Interviewer: The target is a Trm112 family protein from Nitrospirota, and the sequence shown may be only one domain of it. The binder is an antibody Fv, with a heavy-chain and a light-chain variable domain.
Target sequence: MSLDPDLLAILCCPETKQGVTLADANLIQQVNAALGKGLVRNKANRLLVGQIEGGLIREDQKILYPIRGQIPVMLIEEGIPLEQILPVQ
Starting design: VH: EVQLVESGGGLVQPGRSLTLSCGASGFTSSNSVMHWVRQAPGKGLEWVSGIIVSTDAAGYADSVKGRFIISRDNAKNSLYLHMRSLTAEDTALYYCAKNRDSPNGVVEDLEYWGQGTLVTVSS VL: QSVLTQPPSVSAAPGQKVAISCSGSTSNIGKFYVSWYQQFPGTAPKLLLYDNNKRPSGIPDRFSGSKSGTSATLGITGLQTGDEAVYFCSTSSDIPLALLFGGGTKLTVL

In silico complex, binder last:
Amino acid sequence: MSLDPDLLAILCCPETKQGVTLADANLIQQVNAALGKGLVRNKANRLLVGQIEGGLIREDQKILYPIRGQIPVMLIEEGIPLEQILPVQ
Amino acid sequence: EVQLVESGGGLVQPGRSLTLSCGASGFTSSNSVMHWVRQAPGKGLEWVSGIIVSTDAAGYADSVKGRFIISRDNAKNSLYLHMRSLTAEDTALYYCAKNRDSPNGVVEDLEYWGQGTLVTVSS
Amino acid sequence: QSVLTQPPSVSAAPGQKVAISCSGSTSNIGKFYVSWYQQFPGTAPKLLLYDNNKRPSGIPDRFSGSKSGTSATLGITGLQTGDEAVYFCSTSSDIPLALLFGGGTKLTVL
Repeated sequence: MSLDPDLLAILCCPETKQGVTLADANLIQQVNAALGKGLVRNKANRLLVGQIEGGLIREDQKILYPIRGQIPVMLIEEGIPLEQILPVQ
Repeated sequence: EVQLVESGGGLVQPGRSLTLSCGASGFTSSNSVMHWVRQAPGKGLEWVSGIIVSTDAAGYADSVKGRFIISRDNAKNSLYLHMRSLTAEDTALYYCAKNRDSPNGVVEDLEYWGQGTLVTVSS
Repeated sequence: QSVLTQPPSVSAAPGQKVAISCSGSTSNIGKFYVSWYQQFPGTAPKLLLYDNNKRPSGIPDRFSGSKSGTSATLGITGLQTGDEAVYFCSTSSDIPLALLFGGGTKLTVL
């Protein structure tokens, strides 16, 4: 998964303005495993089961914005809270 | 274009078992959840069970947990509902349903429905 | 008894408008999106609205929806006799994959 580096440099979280970076393959595998079990809701509380190709992780590591069809979904309501997948810190 | 066809309903005695089938066509199934929804005569709709097509992960209504099993045969593109320990409360028209196709992976809106297969549980 | 409460029936004359309510709680409508289904006698339900107020292809804009707090409303304007049907609201619950349905509202167009 790759994105235009110039696009990535200007993207930020629409809620907090934090920067985002491309999530690594291990995180995407964990997210996809949880999606396949019906355990994931986005911030709008919509149930998601579809596999994602990648995602942009917020600087604080708490929200993942999915990449679908090579397009980052940078809407507050579409963010995936990672507390559903990763252990609480 | 998506077609769902249920079969396997009929008259059964209480305590017996029955398996419903739903043949599906006209969709590619990677981001799909399929469901059984029932409607007792003269009553409303009740969700029974759902299954994630890609993984077979399943959920069940409390009223059927432990008695019903949802399953799929991917090669036949078929959905099943295996029903045990049937009671009169299970008498209903059973619909097979599938979520609306969504590029965002949202699966909670049932756009596609079959015509239903009737299960009557009576002595 | 349905978790989501709808009036059993509503009626209005052709050309008029109606609103059909759906009352839930903070554990369902208060946190999840609402869908509406239309069911004619002897037929399967049909998805009428999703995401509170969005129409699938083929549904005319005289069907509308809204959600406020723990309640949702289906609005129908320009009523036609062909709109006589039972209308069900639906939303999710905390049980994975589970859907809740209202008891249904029978619309009569007089």
Which surface does the binder cover?

Designer: Mostly one continuous stretch of the target, from the end of a helix at Leu35 to Lys37 through the loop that runs on to Ile52. Arg68 and Glu78 lie alongside. The surface mixes basic side chains (Lys37, Arg41, Arg46, Arg68) with a greasy patch at Leu47, Leu48 and Val49. In the starting design, heavy-chain Val33, Ile52 and Val107 lie against Val49, heavy-chain Glu108 forms a salt bridge with the target's Arg41, and light-chain Asp51 forms one with its Arg46. Numbering simply counts along each chain.

Interviewer: How far can we trust any of this?

Designer: Both the structures and the outcomes are computed, not measured, so a laboratory test could disagree with them.

Interviewer: The first candidate pairs heavy-chain T55W, in CDR-H2, with light-chain L97N, in CDR-L3. How does it compare with the starting design?

Designer: It is a far poorer predicted binder, so the starting design remains the running best. Heavy-chain Thr55 uses its small polar side chain to hydrogen-bond the backbone of the target's Gly36, while light-chain Leu97 only grazes Leu47. With both mutations, the model can't place the interface reliably. Tryptophan may be too bulky for threonine's spot, but the pair doesn't show which mutation matters.

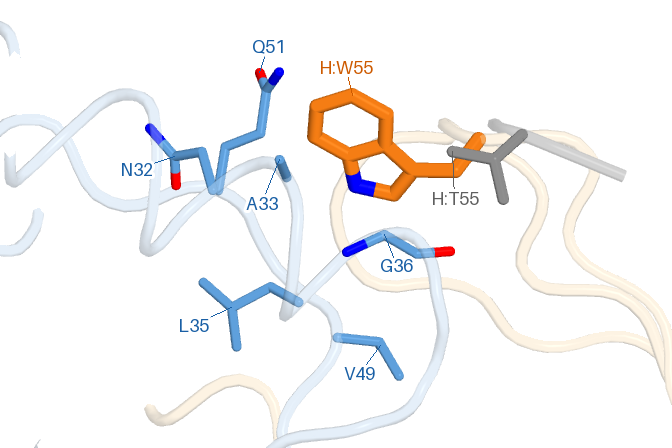
Heavy-chain T55W, with the old side chain in gray, the new one in orange and target residues, including Leu35, Gly36 and Val49, in blue. Throughout, dashed lines are the polar contacts of just the one model drawn; the text counts only contacts that most of the models share.

Interviewer: Next is heavy-chain E108D, in CDR-H3. It keeps the negative charge on a shorter side chain. What happens?

Designer: The model predicts that it stabilizes the complex, and it becomes the running best. Glu108 pairs with the target's Arg41, touches Arg46 and Leu47, and hydrogen-bonds the backbone of Leu47. Asp108 gives those up for a salt bridge with Arg46. Neighboring heavy-chain Val107 gains a backbone-to-backbone hydrogen bond with Leu47, though heavy-chain Asn31 loses its contact with Gly50. The shorter acid probably suits Arg46 better.

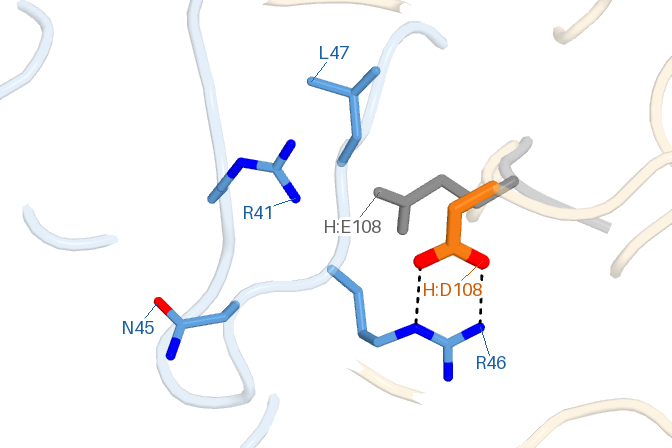
Heavy-chain E108D, drawn with the target's Arg41, Asn45, Arg46 and Leu47.

Interviewer: Keeping Asp108, the next candidate changes two neighbors in CDR-H3, heavy-chain N104S/G105Q. Does the pair matter?

Designer: Yes, predicted affinity is higher, and both mutations are carried forward. Ser104 keeps the hydrogen bond that Asn104 makes from its own backbone to the target's Arg68. Gly105 has no side chain and touches the surface only lightly. Gln105 bonds backbone to backbone with Val49, and its side chain reaches the backbone of Val49 and Gln51 as well as Arg68. The new polar side chain plausibly accounts for much of the gain, although the two mutations arrive together.

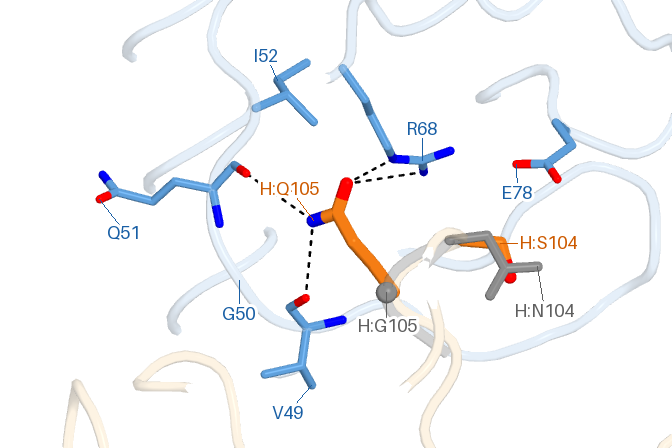
Heavy-chain N104S/G105Q, drawn with target residues including Val49, Gln51 and Arg68.

Interviewer: What about a large aromatic at that position: heavy-chain Q105W, together with light-chain P96N in CDR-L3?

Designer: This candidate is much less likely to bind, by the model, and the running best stays. Trp105 swaps Gln105's bonds to Val49, Gln51 and Arg68 for contacts with Asn42, Arg46, Leu48 and Glu78. Elsewhere, heavy-chain Ser104 loses Arg68 and heavy-chain Val33 loses Val49. Light-chain residue 96 makes only slight contact either way. The bulky ring may push the loop off its polar contacts, but P96N isn't tested separately.

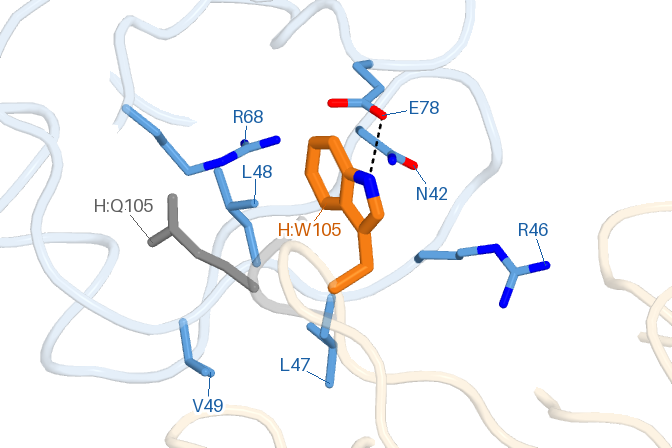
Heavy-chain Q105W, drawn with target residues including Asn42, Arg46, Leu48 and Glu78.

Interviewer: Now a quiet-looking swap, light-chain I95L in CDR-L3. Is anything different?

Designer: Hardly anything; it is predicted to bind about as well, so the running best is unchanged. Both side chains skim the target's Arg41 without settling on it. Light-chain Tyr33 loses its contact with Ala44, at no clear predicted cost. Isoleucine and leucine are equally nonpolar and the same size, which fits the result.

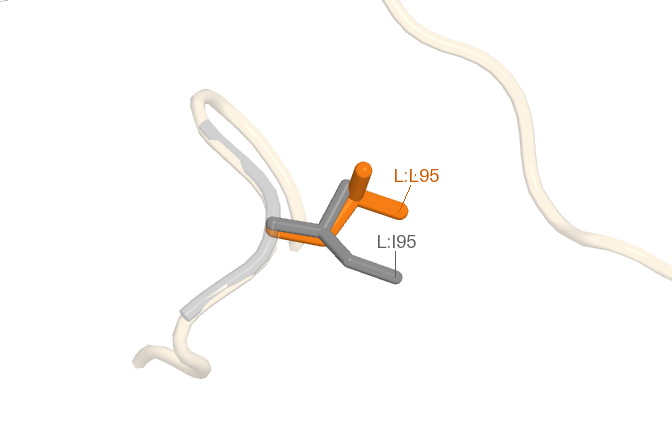
Light-chain I95L, where no target residue is close enough to be drawn.

Interviewer: Light-chain F32Y, in CDR-L1, adds a hydroxyl to an aromatic ring. Does that help or hurt?

Designer: Neither, by the model: predicted affinity is about level, and Phe32 stays. Both rings rest against the target's Arg41 and Asn45. Light-chain Leu97 loses its contact with Leu47, again without a visible penalty. The shared aromatic ring is probably what counts here.

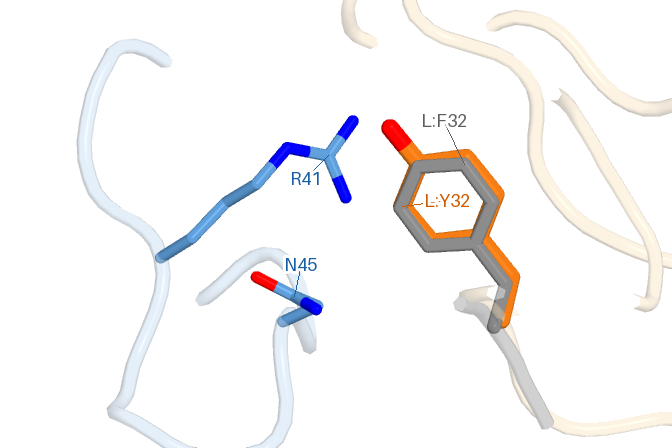
Light-chain F32Y, drawn with the target's Arg41 and Asn45.

Interviewer: The next candidate combines heavy-chain V107L, in CDR-H3, with light-chain K31S, in CDR-L1. Where does it land?

Designer: Far below the running best, which is kept; the pair is predicted to destabilize the complex strongly. Val107 sits against the target's Leu47 and Val49 and bonds to the backbone of Leu47. Leu107 touches Arg46 instead, and the whole binder shifts. Light-chain residue 31 still bonds to Asn45, because that bond comes from its backbone. This points toward the longer leucine as the problem, without proving it.

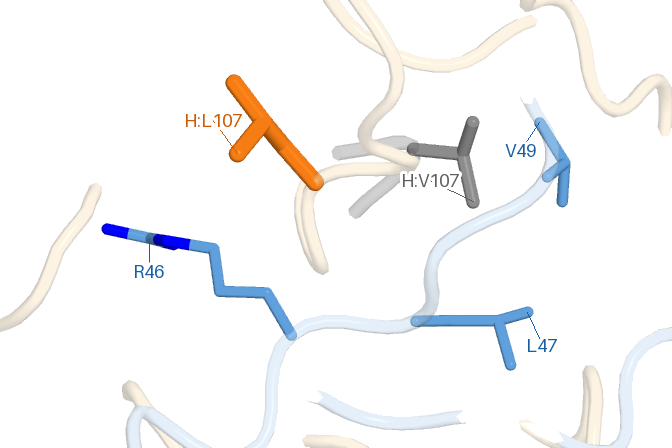
Heavy-chain V107L, drawn with the target's Arg46, Leu47 and Val49.

Interviewer: Heavy-chain S104T, in CDR-H3, keeps the hydroxyl and adds a methyl group. Is that tolerated?

Designer: No, this single mutation is expected to hurt badly, and Ser104 stays. Ser104's backbone bond to the target's Arg68 disappears, leaving Thr104 with only passing contact there. Next door, heavy-chain Gln105 loses its backbone pairing with Val49. Size alone doesn't explain it, since the original, larger asparagine also holds Arg68.

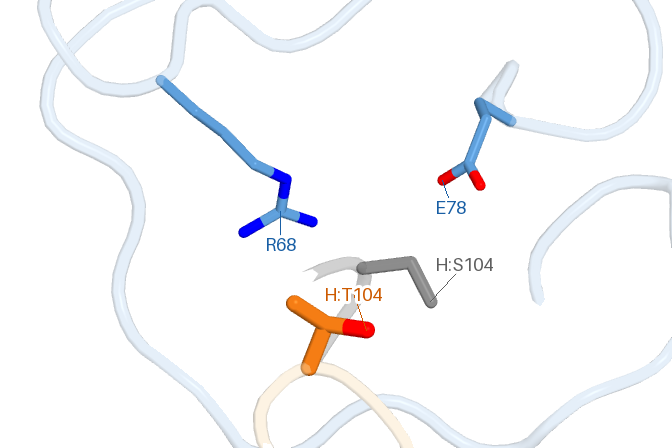
Heavy-chain S104T, drawn with the target's Arg68 and Glu78.

Interviewer: Then heavy-chain A57E, in CDR-H2, with light-chain P96Q, in CDR-L3. Do they add anything?

Designer: Not on balance; the pair is about as good a predicted binder as the running best, which stays in place. Residue 57 touches the target's Lys37 before and after. Light-chain Pro96 makes only light contact, whereas Gln96 hydrogen-bonds the backbone of Lys37 and rests on Leu39. Against that, heavy-chain Asn31 loses Gly50 and light-chain Leu97 loses Leu47. The gains and losses may cancel.

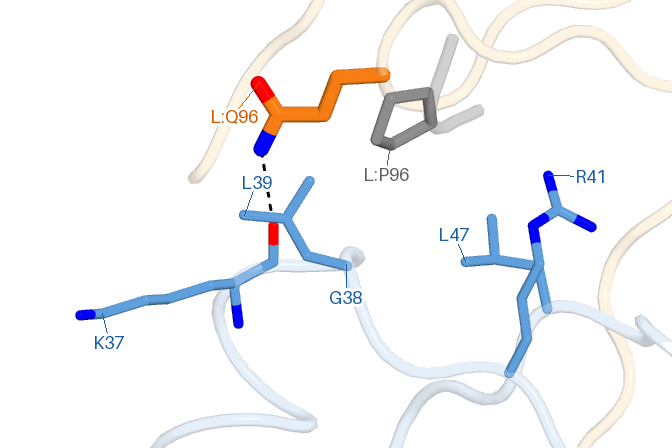
Light-chain P96Q, drawn with target residues including Lys37, Leu39 and Arg41.

Interviewer: Back to CDR-H3 with heavy-chain D108M, which replaces an acid with a greasy side chain. What does the model say?

Designer: It predicts a much lower affinity, so Asp108 stays. The salt bridge with the target's Arg46 is gone, and Met108 finds no lasting contact. Heavy-chain Gln105 swings toward Arg46 and Glu78, losing its backbone pairing with Val49. Methionine has no charge to offer an arginine, which likely explains much of the drop.

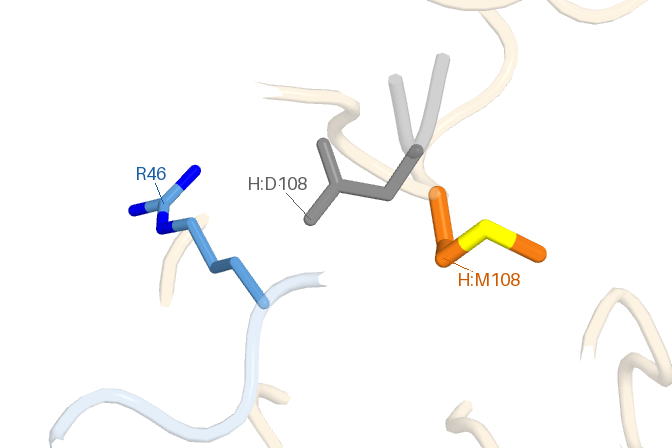
Heavy-chain D108M, drawn with the target's Arg46.

Interviewer: What if an aromatic goes there instead: heavy-chain D108Y, together with N31K in CDR-H1?

Designer: The candidate is a far poorer predicted binder, and the running best holds. Asp108 pairs with the target's Arg46 and heavy-chain Asn31 touches Gly50; with both replaced, the model finds no dependable placement. Tyrosine lacks the negative charge, a likely part of the trouble, but N31K could contribute too.

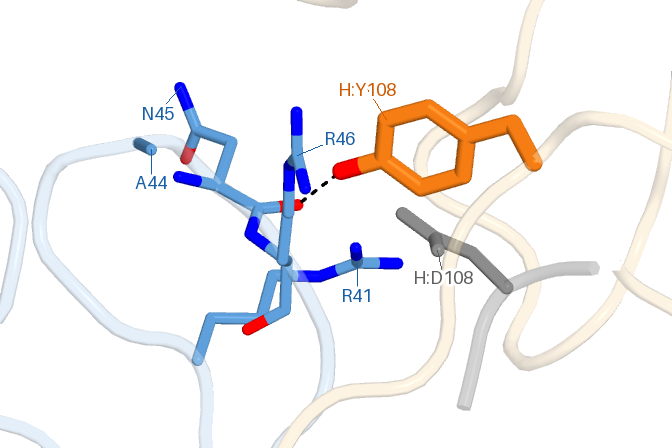
Heavy-chain D108Y, drawn with the target's Arg41, Ala44, Asn45 and Arg46.

Interviewer: Next, heavy-chain I52R/Q105Y, one mutation in CDR-H2 and one in CDR-H3. How do they fare together?

Designer: Very poorly: the complex is much less likely to form, by the model, and neither mutation is kept. Ile52 lies on the target's Val49, while Gln105 bonds to the backbone around Val49 and to Arg68. The new pair gives no trustworthy arrangement. Arginine brings charge to a nonpolar contact, and tyrosine lacks glutamine's amide, so either could be at fault.

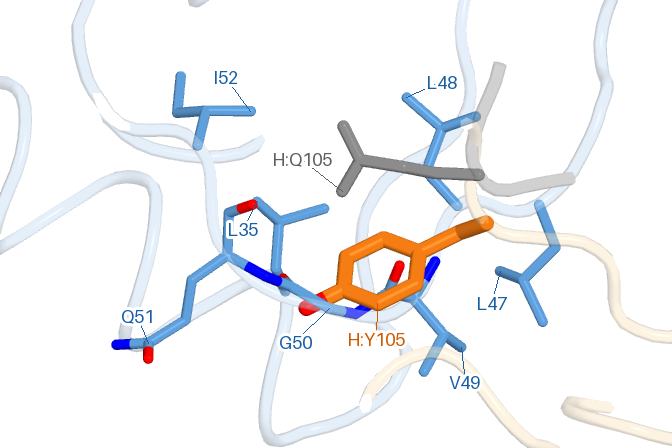
Heavy-chain Q105Y, laid onto the earlier design's pose, with target residues including Leu47, Val49 and Gln51.

Interviewer: Now heavy-chain S54E, in CDR-H2, and light-chain S93H, in CDR-L3. What do they do?

Designer: Together they are expected to help, and both join the running best. The contacts don't really say why. Heavy-chain Ser54 has no lasting contact, and Glu54 only brushes the target's Gln51. Light-chain residue 93 keeps its backbone hydrogen bond to Arg41 either way. Heavy-chain Gln105 gains a side-chain bond to the backbone of Gly50, while heavy-chain Asn31 loses its touch there. Neither mutation can claim the credit.

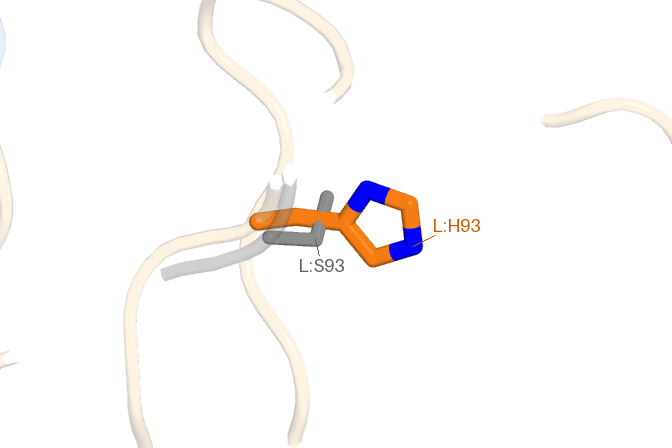
Light-chain S93H, where no target residue is close enough to be drawn.

Interviewer: Glutamate returns in the next candidate, heavy-chain A57S/D108E. Does it work in this newer background?

Designer: It is a poorer predicted binder, by a plain margin, so Asp108 and Ala57 remain. Glu108 goes back to the target's Arg41 and Leu47, leaving Arg46. Heavy-chain Ser104 loses Arg68, and heavy-chain Gln105 loses its backbone pairing with Val49. Ser57 still touches Lys37. The result agrees with the earlier E108D comparison, though A57S may also play a part.

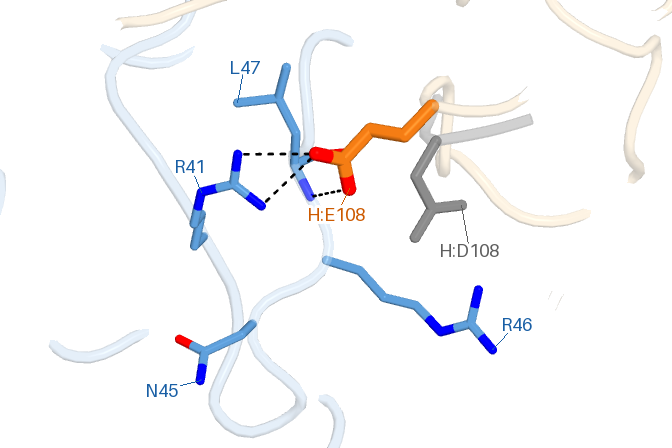
Heavy-chain D108E, drawn with the target's Arg41, Asn45, Arg46 and Leu47.

Interviewer: And heavy-chain Q105T with light-chain F32W, from CDR-H3 and CDR-L1?

Designer: Predicted affinity is far lower, and the running best is untouched. Gln105 bonds to Val49, Gly50 and Arg68 of the target, and light-chain Phe32 rests on Arg41 and Asn45. With both changed, the model settles on no reliable pose. Threonine is shorter than glutamine and probably can't span the same contacts, but the larger tryptophan ring may matter as well.

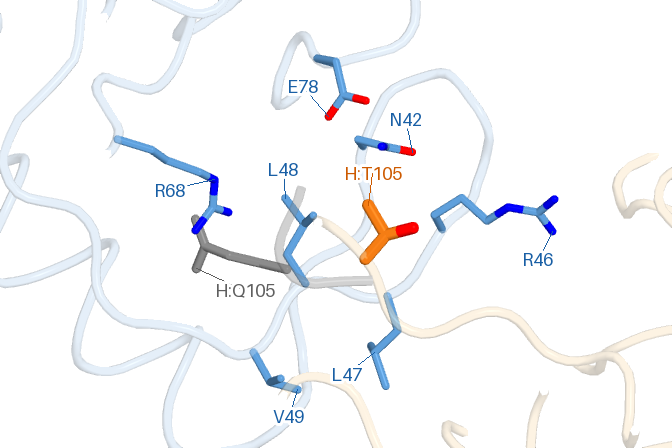
Heavy-chain Q105T, drawn with target residues including Leu47, Val49 and Arg68.

Interviewer: Heavy-chain D108N keeps almost the same size and removes the charge. What does that show?

Designer: It is predicted to destabilize the complex strongly, so the aspartate stays. Asn108 makes no lasting contact with the target, where Asp108 holds Arg46. The bonds from heavy-chain Ser104 to Arg68 and from Gln105 to Val49 go too. Because the shape barely changes, the negative charge itself looks essential to this arrangement.

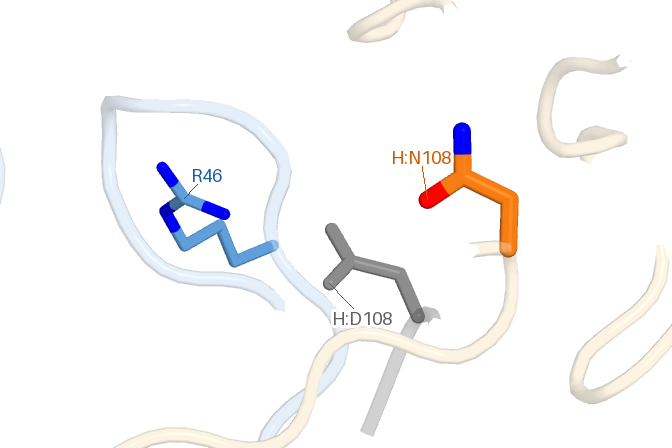
Heavy-chain D108N, drawn with the target's Arg46.

Interviewer: Light-chain Y33E, in CDR-L1, puts an acid near the same arginine. Does it pay off?

Designer: It makes no real difference to predicted affinity, and Tyr33 is retained. Tyr33 touches the target's Ala44 and Arg46; Glu33 keeps only Arg46. Heavy-chain Asp108 adds a salt bridge with Arg41 and heavy-chain Ser104 a hydrogen bond to Glu78, but heavy-chain Gln105 loses the Gly50 backbone. These changes may offset one another.

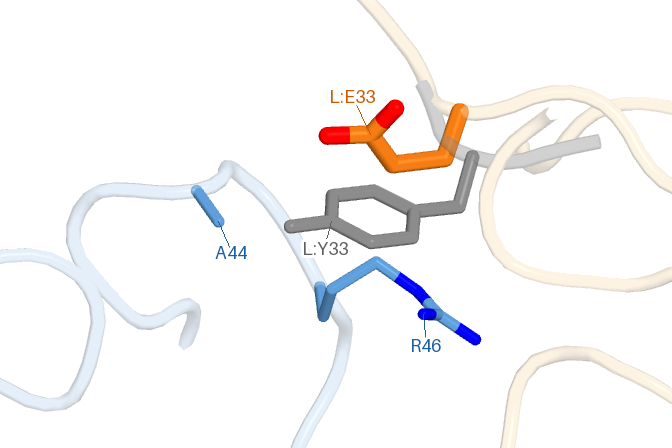
Light-chain Y33E, drawn with the target's Ala44 and Arg46.

Interviewer: So which design finishes on top?

Designer: The one carrying heavy-chain S54E, N104S, G105Q and E108D, plus light-chain S93H. By the model it is far more likely to bind than the starting design.
Final design: VH: EVQLVESGGGLVQPGRSLTLSCGASGFTSSNSVMHWVRQAPGKGLEWVSGIIVETDAAGYADSVKGRFIISRDNAKNSLYLHMRSLTAEDTALYYCAKNRDSPSQVVDDLEYWGQGTLVTVSS VL: QSVLTQPPSVSAAPGQKVAISCSGSTSNIGKFYVSWYQQFPGTAPKLLLYDNNKRPSGIPDRFSGSKSGTSATLGITGLQTGDEAVYFCSTSHDIPLALLFGGGTKLTVL

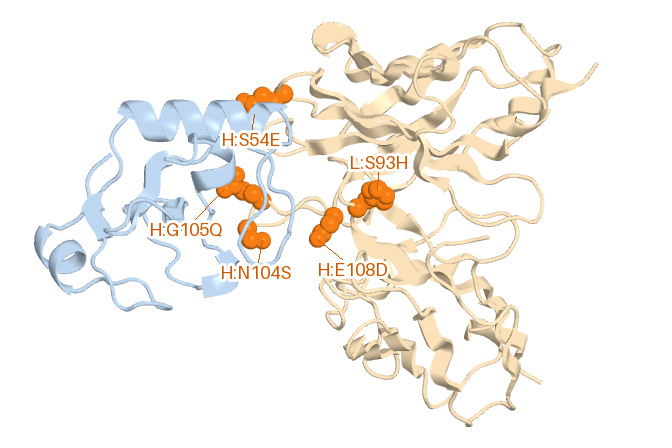
The whole final complex, with the target in pale blue, the binder in pale orange and the side chains that differ from the start as orange spheres.

Interviewer: What does this target want from a binder?

Designer: The predictions favor a CDR-H3 that matches charge and hydrogen bonds precisely. Heavy-chain position 108 wants a short acid facing the target's Arg46: glutamate is poorer, and uncharged asparagine or methionine costs a great deal. Position 105 favors glutamine, which can bond to the backbone near Val49 and to Arg68. Tryptophan, tyrosine and threonine all do badly there, though each is tested alongside another mutation. Position 104 accepts serine but not threonine.

Around that core, the predictions favor compact nonpolar side chains against Leu47 and Val49, such as heavy-chain Val107, Val33 and Ile52, and a small polar one at heavy-chain Thr55 to reach the Gly36 backbone. The evidence is softer here, because replacements at 107, 52 and 55 are tested only in pairs, and Val33 is never changed.

The light chain looks more forgiving. Position 32 takes phenylalanine or tyrosine beside Arg41, position 33 takes tyrosine or glutamate, and position 95 takes isoleucine or leucine. Light-chain Asp51, paired with Arg46, is never varied, so its importance is untested. Heavy-chain Glu54 and light-chain His93 are worth keeping together, since nothing separates their effects. Above all, the predictions advise against removing the charge at heavy-chain 108 or disturbing the neighboring contacts with Val49 and Arg68.